# A minibinder on HAUS augmin-like complex subunit 7

The surface that the binder covered on HAUS augmin-like complex subunit 7, from neognath birds, was a largely helical patch of nonpolar and aromatic side chains, bordered by charged ones. The binder was a helical miniprotein of 68 residues.

Target sequence: MAAAEAAAAATLERLEALSCPPVLGGPPRAPPAALELLCRPSPPRRALLRWACTRVYPPLSAELESLPEEDEMRALARLGAQLMLCRADDLALVEGTAPPEQQLQFLQDLLDAVPPLETPPKTRSGPPHTPP

Starting binder: MSEEEAEEEIRRLEEMLERMIRAGNKKVSKRILKKMLKRIKELYKEGENEEAEEIAEVFMEMIELADN

Here is the predicted structure of the unmutated complex.
């Protein structure tokens, strides 16, 4: 198994452990399919990046909803640069056209910024608000 | 923004990160937050205050989410 395929499989496992919606509920993926999903342009890949970035910085969600796809990719790259994970003009990393090794490193670093789901929320129903 | 105001903002961000670390909070990577803080300091030193403030807002939101 190629090193990139092994890294992609590990990254996909991390995404599944974080309950990333675009990777849940689909068929199990062998390492070559994991590499394709994570490192080639596709609607599911864009959705998982959008999810990860908005988990890191939730105010981004409202900004992204008003943007065309091209501007969405620029906004995601900008956040990546603010997190010191890439350059602001590294659209190839975000769009999925950069070398797979670079994309997987970027994803792995990004997931280090995503909060874990280990701590349950205090209130399970409805949106969280500060109780009196 | 004066140099003194930038230094005070940096100190405030440093205190936020230190408090998170002392509390043993592992919800957000301190490695990434330390890199961001270093970049914020560089930007203030270069006079790029607007860019520094934008990164500082992301930094603060990440810590606030970790406190919840």

From a loop, binder Ser29 made a backbone-to-backbone hydrogen bond with target Asp112. In the binder's second helix, Arg31 formed salt bridges with target Asp109 and Asp112, Ile32 lay against target Asp112 and Ala113, and Met36 met target Leu83. The third helix covered target Val56 to Pro59, along with Arg78, Leu79, Gln82 and Leu83.

Each step applied replacements to the baseline, the best design up to that point. All structures and outcomes were computed, and none was confirmed by experiment.

## 1. K27M+E54D

K27M+E54D was predicted to be neutral for binding, and the baseline stayed. In the binder's loop, Lys27 had only grazed target Val114 to Pro116, whereas methionine rested on Pro116 and Glu118. The shorter acid at binder position 54 kept the salt bridge to target Arg78, suggesting some latitude in that pairing.

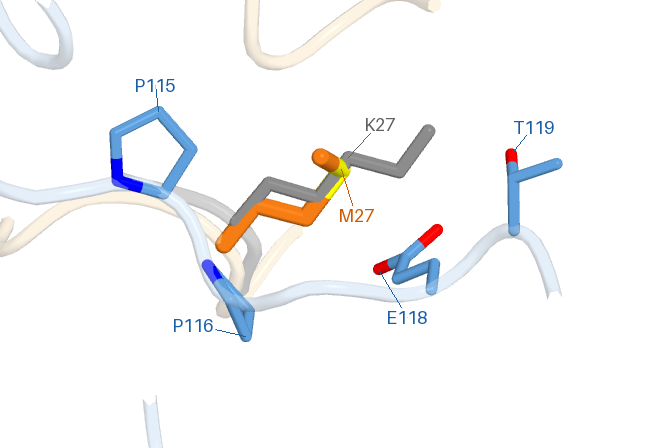
K27M beside target Pro115, Pro116, Glu118 and Thr119, with the old side chain gray, the new one orange and target residues blue. Dashes in these pictures mark polar contacts in a single prediction; the text follows the consensus of the predictions, so the two can differ.

## 2. E8R+E57D

Carrying E8R+E57D, the binder formed a stronger predicted interaction than the baseline and took its place. Binder position 8, in the first helix, had no lasting target contact, and either acid at position 57 only brushed target Tyr57. Binder Leu65 gained a contact with target Pro115, but the contacts offered no clear explanation.

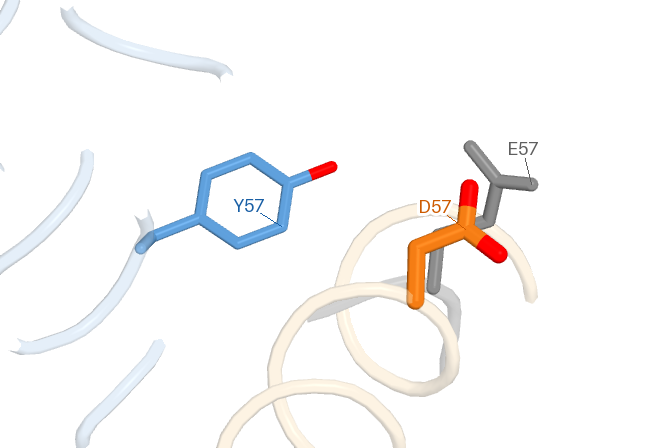
E57D beside target Tyr57.

## 3. K27D+M36H+R39F

Introducing K27D+M36H+R39F greatly lowered predicted affinity, and the variant was dropped. Binder Lys27, Met36 and Arg39 had rested on target Pro116, Leu83 and Met84, respectively; afterward, the binder could not be placed reliably. A polar histidine may have suited Leu83 poorly, although its effect was not isolated.

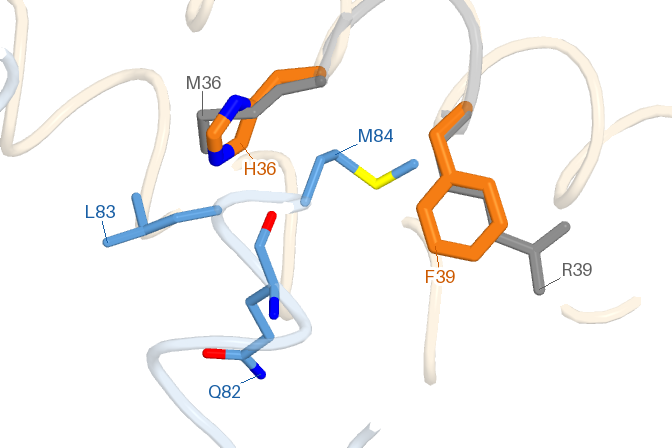
M36H+R39F laid onto the earlier design's pose, near target Gln82, Leu83 and Met84.

## 4. K27S+R39H

Per the model, K27S+R39H probably did not alter affinity, so the baseline remained. Binder Ser27 still met target Pro116, and binder His39 still met target Met84. Neither contact seemed to require a long, positively charged side chain.

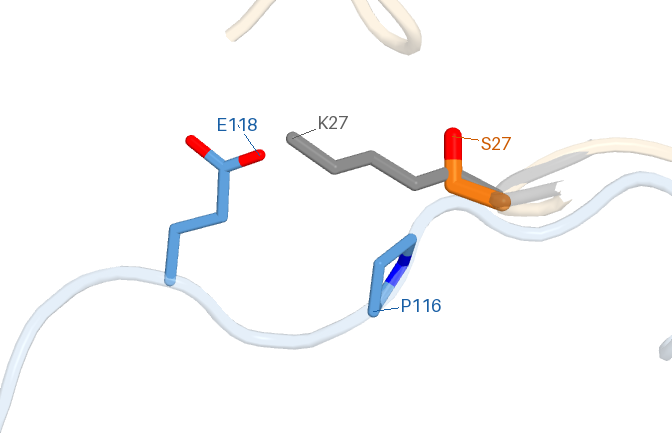
K27S beside target Pro116 and Glu118.

## 5. I55F

Predicted affinity after I55F stood far below that of the baseline, which was retained. In the binder's third helix, Ile55 had lain against target Gln82. Phenylalanine reached target Ala81 as well, while binder Leu65 lost target Pro115. The rigid ring may have disturbed the seating of the helix despite touching more of the target locally.

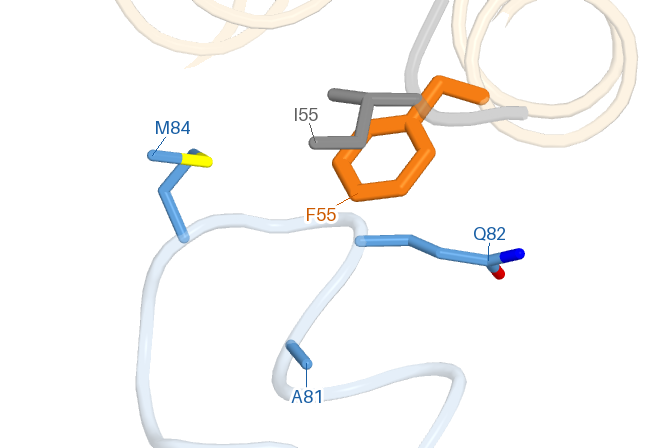
I55F beside target Ala81, Gln82 and Met84.

## 6. M20Y

The next replacement was M20Y. Relative to the baseline, predicted affinity was raised, and the tyrosine was carried forward. Neither side chain at this first-helix position held a contact with the target. Binder Val28 gained target Pro115 as binder Leu65 lost it, so the benefit may have been indirect, through a shift in the binder's own packing.

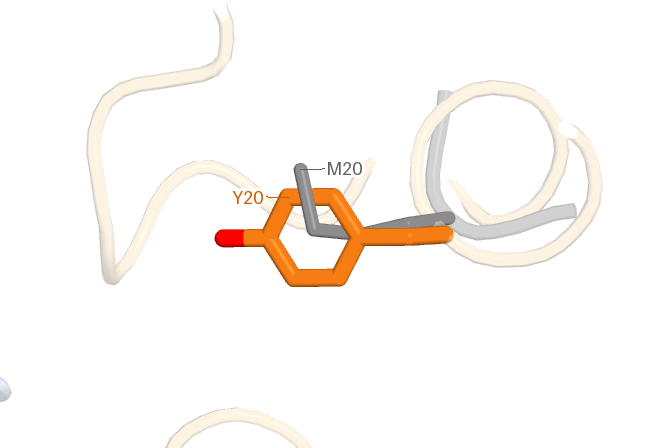
M20Y, with no target residue near enough to be drawn.

## 7. V28L+I55N+E61Y

V28L+I55N+E61Y was predicted to be strongly unfavorable for binding and was discarded. In the binder's loop, Leu28 kept target Ala113 but lost Pro115, and Ser29 no longer nestled against target Asp112. Binder Asn55 still met target Gln82, and binder Tyr61, like the glutamate, covered target Tyr57, Pro58 and Pro59. A loosened loop or the loss of nonpolar bulk at position 55 could have contributed.

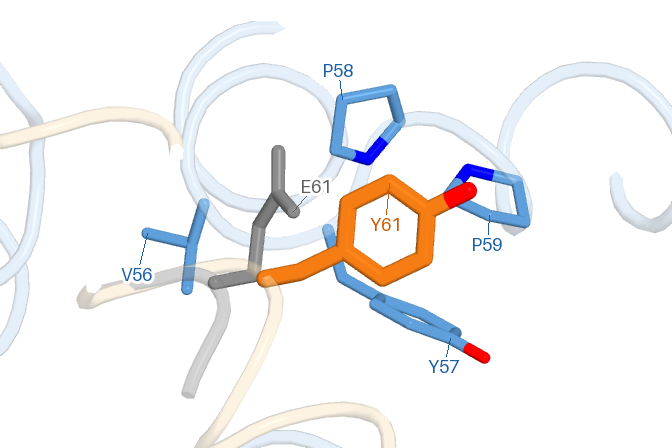
E61Y beside target Val56, Tyr57, Pro58 and Pro59.

## 8. V58I+E61W+N68Q

With V58I+E61W+N68Q, the modelled interaction was stronger than that of the baseline, and all three replacements were adopted. Binder Ile58 added target Gln82 to valine's contacts with Tyr57 and Leu79. Binder Trp61 kept target Tyr57, Pro58 and Pro59 and extended to Gly126 and Pro128. At the binder's end, Gln68 met target Pro121, where asparagine had had no stable partner.

Binder Asp57 also now lay against target Tyr57 and hydrogen-bonded to it, and binder Ile32 reached target Leu85. A broad indole stacks well against proline rings and plausibly helped, but the gain could not be assigned to one replacement.

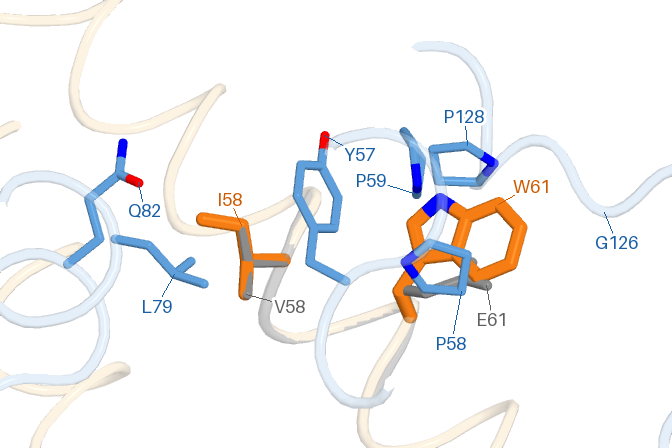
E61W+V58I, with the old binder laid onto the new pose, among target Tyr57, Pro58, Pro59, Leu79, Gln82, Gly126 and Pro128.

## 9. E9K+R12L

Introducing E9K+R12L left predicted affinity about the same, and the pair was not adopted. Binder Glu9 had skimmed target Pro132, while lysine settled on Thr130; binder position 12 held no contact either way. This part of the first helix appeared peripheral.

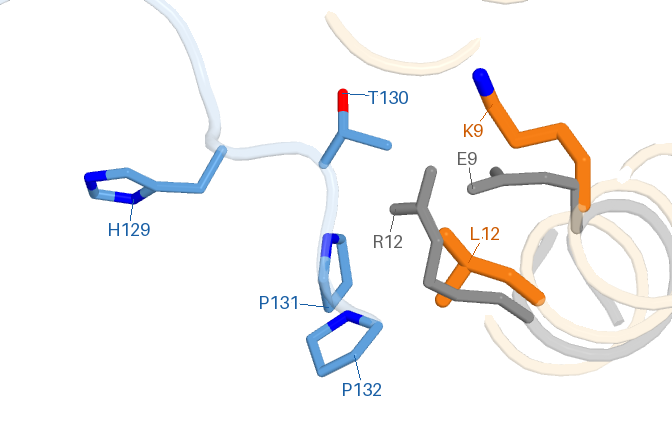
E9K+R12L near target His129, Thr130, Pro131 and Pro132.

## 10. R12E+M36W

According to the model, R12E+M36W probably lowered affinity sharply, and the baseline stood. Binder Met36 had rested on target Leu83, but the variant found no dependable binding position. Since binder Arg12 had lacked a stable partner, crowding by tryptophan was the likelier cause, though the charge reversal could have mattered.

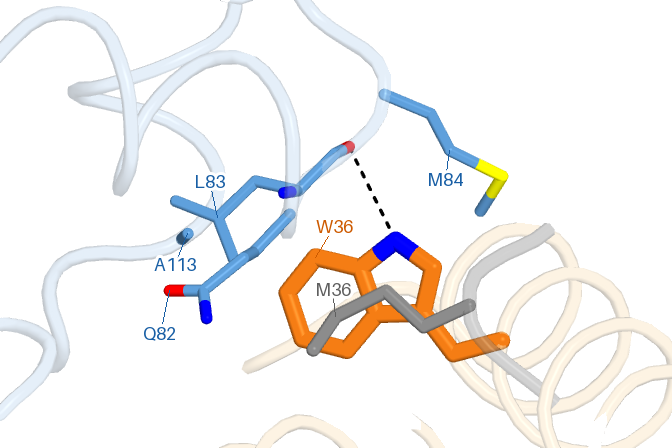
M36W near target Gln82, Leu83, Met84 and Ala113.

## 11. S29A+Q68E

Computed affinity after S29A+Q68E fell far below that of the baseline, and the pair was set aside. The binder sat differently, without the backbone hydrogen bond from position 29 to target Asp112 or the contact from position 68 to target Pro121. Alanine has the same backbone groups as serine, so any effect there may have come through the loop's shape.

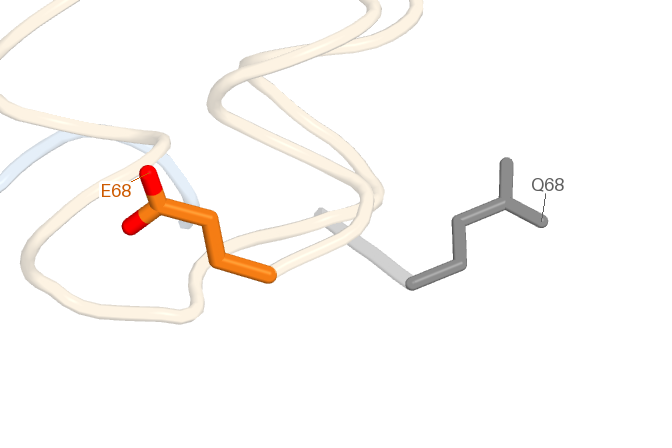
Q68E, with the old binder laid onto the new pose and no target residue near enough to be drawn.

## 12. M36K+D57V

Next came M36K+D57V. Predicted affinity was greatly lowered relative to the baseline, which stayed. Binder Met36 had covered target Leu83 and binder Asp57 had hydrogen-bonded to target Tyr57, but the variant yielded no trustworthy complex. Lysine would bring charge to a nonpolar contact, and valine's side chain cannot hydrogen-bond; either could have been costly.

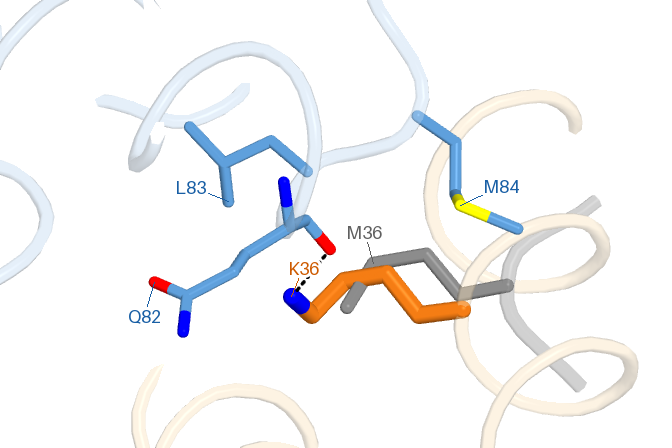
M36K near target Gln82, Leu83 and Met84.

## 13. M36E+D57G

M36E+D57G was computed to be highly unfavorable for binding and was rejected. Binder Glu36 still lay on target Leu83, presumably a poor setting for a carboxylate. Binder Gly57 lost the hydrogen bond to target Tyr57 and may have loosened its helix. Binder Ile32 and Met62 lost target Leu85 and Ala113, respectively, although binder Glu54 gained a hydrogen bond to target Gln82.

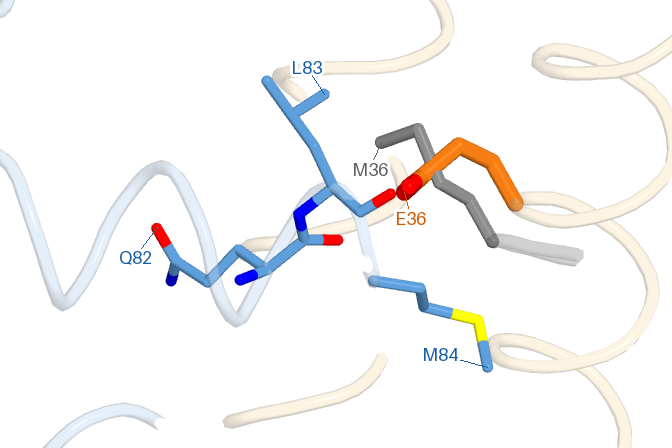
M36E beside target Gln82, Leu83 and Met84.

## 14. D57L+M62L+E64Q

Carrying D57L+M62L+E64Q, the binder formed a much weaker predicted interaction than the baseline, which was kept. Binder Met62 had spanned target Val56, Leu83 and Ala113, whereas the shorter, branched leucine held only Val56. Binder Leu57 gave up the hydrogen bond to target Tyr57, and binder Leu65 moved from target Pro58 to Pro115. Position 64 had no lasting contact, so suspicion fell on the other two replacements.

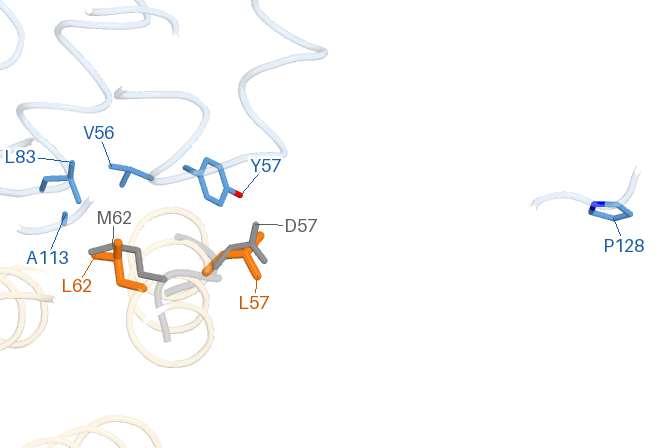
D57L+M62L among target Val56, Tyr57, Leu83, Ala113 and Pro128.

## 15. R31K+M62Q

Introducing R31K+M62Q cut predicted affinity steeply, and neither was kept. Binder Lys31 lost both salt bridges to target Asp109 and Asp112, suggesting that arginine's forked guanidinium offered more than charge. Binder Gln62 kept target Val56 and hydrogen-bonded to the backbone of Ala113, but lost Leu83. Either loss might have accounted for the decline.

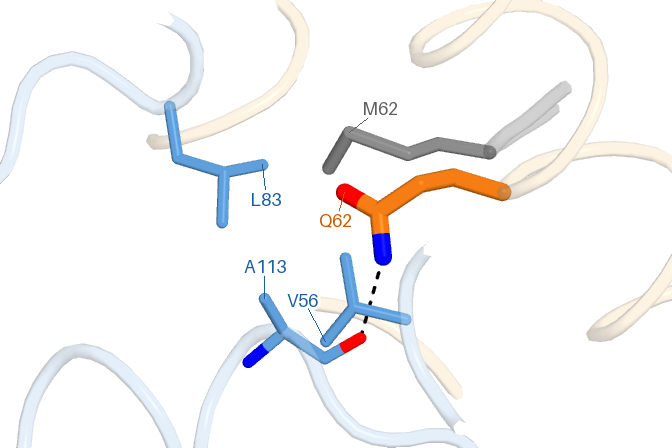
M62Q beside target Val56, Leu83 and Ala113.

## 16. E9I+M60Y

In the model, E9I+M60Y probably left affinity unchanged, and the baseline remained. Binder Tyr60 kept methionine's contact with target Pro128 and added Pro132, which binder position 9 no longer grazed. Wider coverage of the target's tail brought no evident benefit.

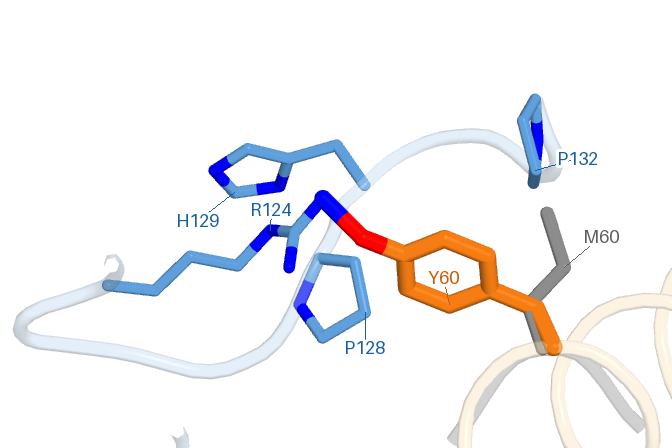
M60Y beside target Arg124, Pro128, His129 and Pro132.

## 17. I32M+M62L

Predicted affinity after I32M+M62L stood far below that of the baseline, and the pair was dropped. Binder Met32 kept target Leu85 but lost Asp112 and Ala113, while binder Leu62 scarcely reached methionine's former partners. The binder's loop also lost its hold: Val28 left target Ala113 and Pro115, and Ser29 lost its backbone hydrogen bond. Both replacements were nonpolar, which pointed to shape as the difficulty.

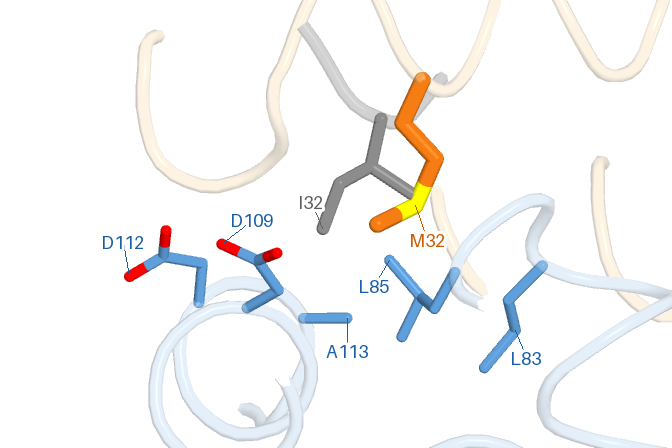
I32M among target Leu83, Leu85, Asp109, Asp112 and Ala113.

## The resulting design and the target's preferences

The best design was that of step 8, carrying E8R+M20Y+E57D+V58I+E61W+N68Q. It was predicted to bind far better than the starting binder, through a confidently modelled interface.

Final binder: MSEEEAEREIRRLEEMLERYIRAGNKKVSKRILKKMLKRIKELYKEGENEEAEEIADIFMWMIELADQ

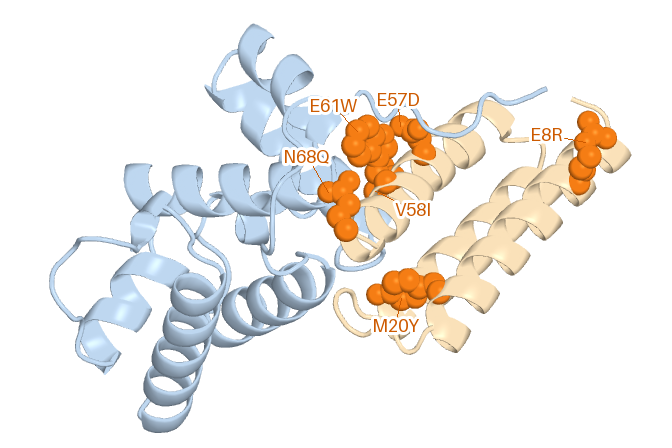
The whole final complex, with the target pale blue, the binder pale orange and the side chains that differ from the start as orange spheres.

The predictions favored closely fitted nonpolar side chains around target Leu83 and Ala113, supplied by binder Ile32, Met36 and Met62. Beside these, they favored the binder's Val28 and Ser29 loop and its Arg31, holding the target from Asp109 to Pro115. Around target Tyr57 and the nearby prolines, the preferred binder combination was a short hydrogen-bonding Asp57, a branched Ile58 and a broad aromatic Trp61, with Gln68 on target Pro121. Binder Tyr20 helped without a direct contact, while positions 9, 12, 27, 39, 54 and 60 tolerated some variation.

The predictions argued against phenylalanine in place of binder Ile55. They also disfavored every variant with a charged or aromatic residue at position 36, leucine or glutamine at 62, or no hydrogen-bonding side chain at 57, although these changes were only ever tried alongside others.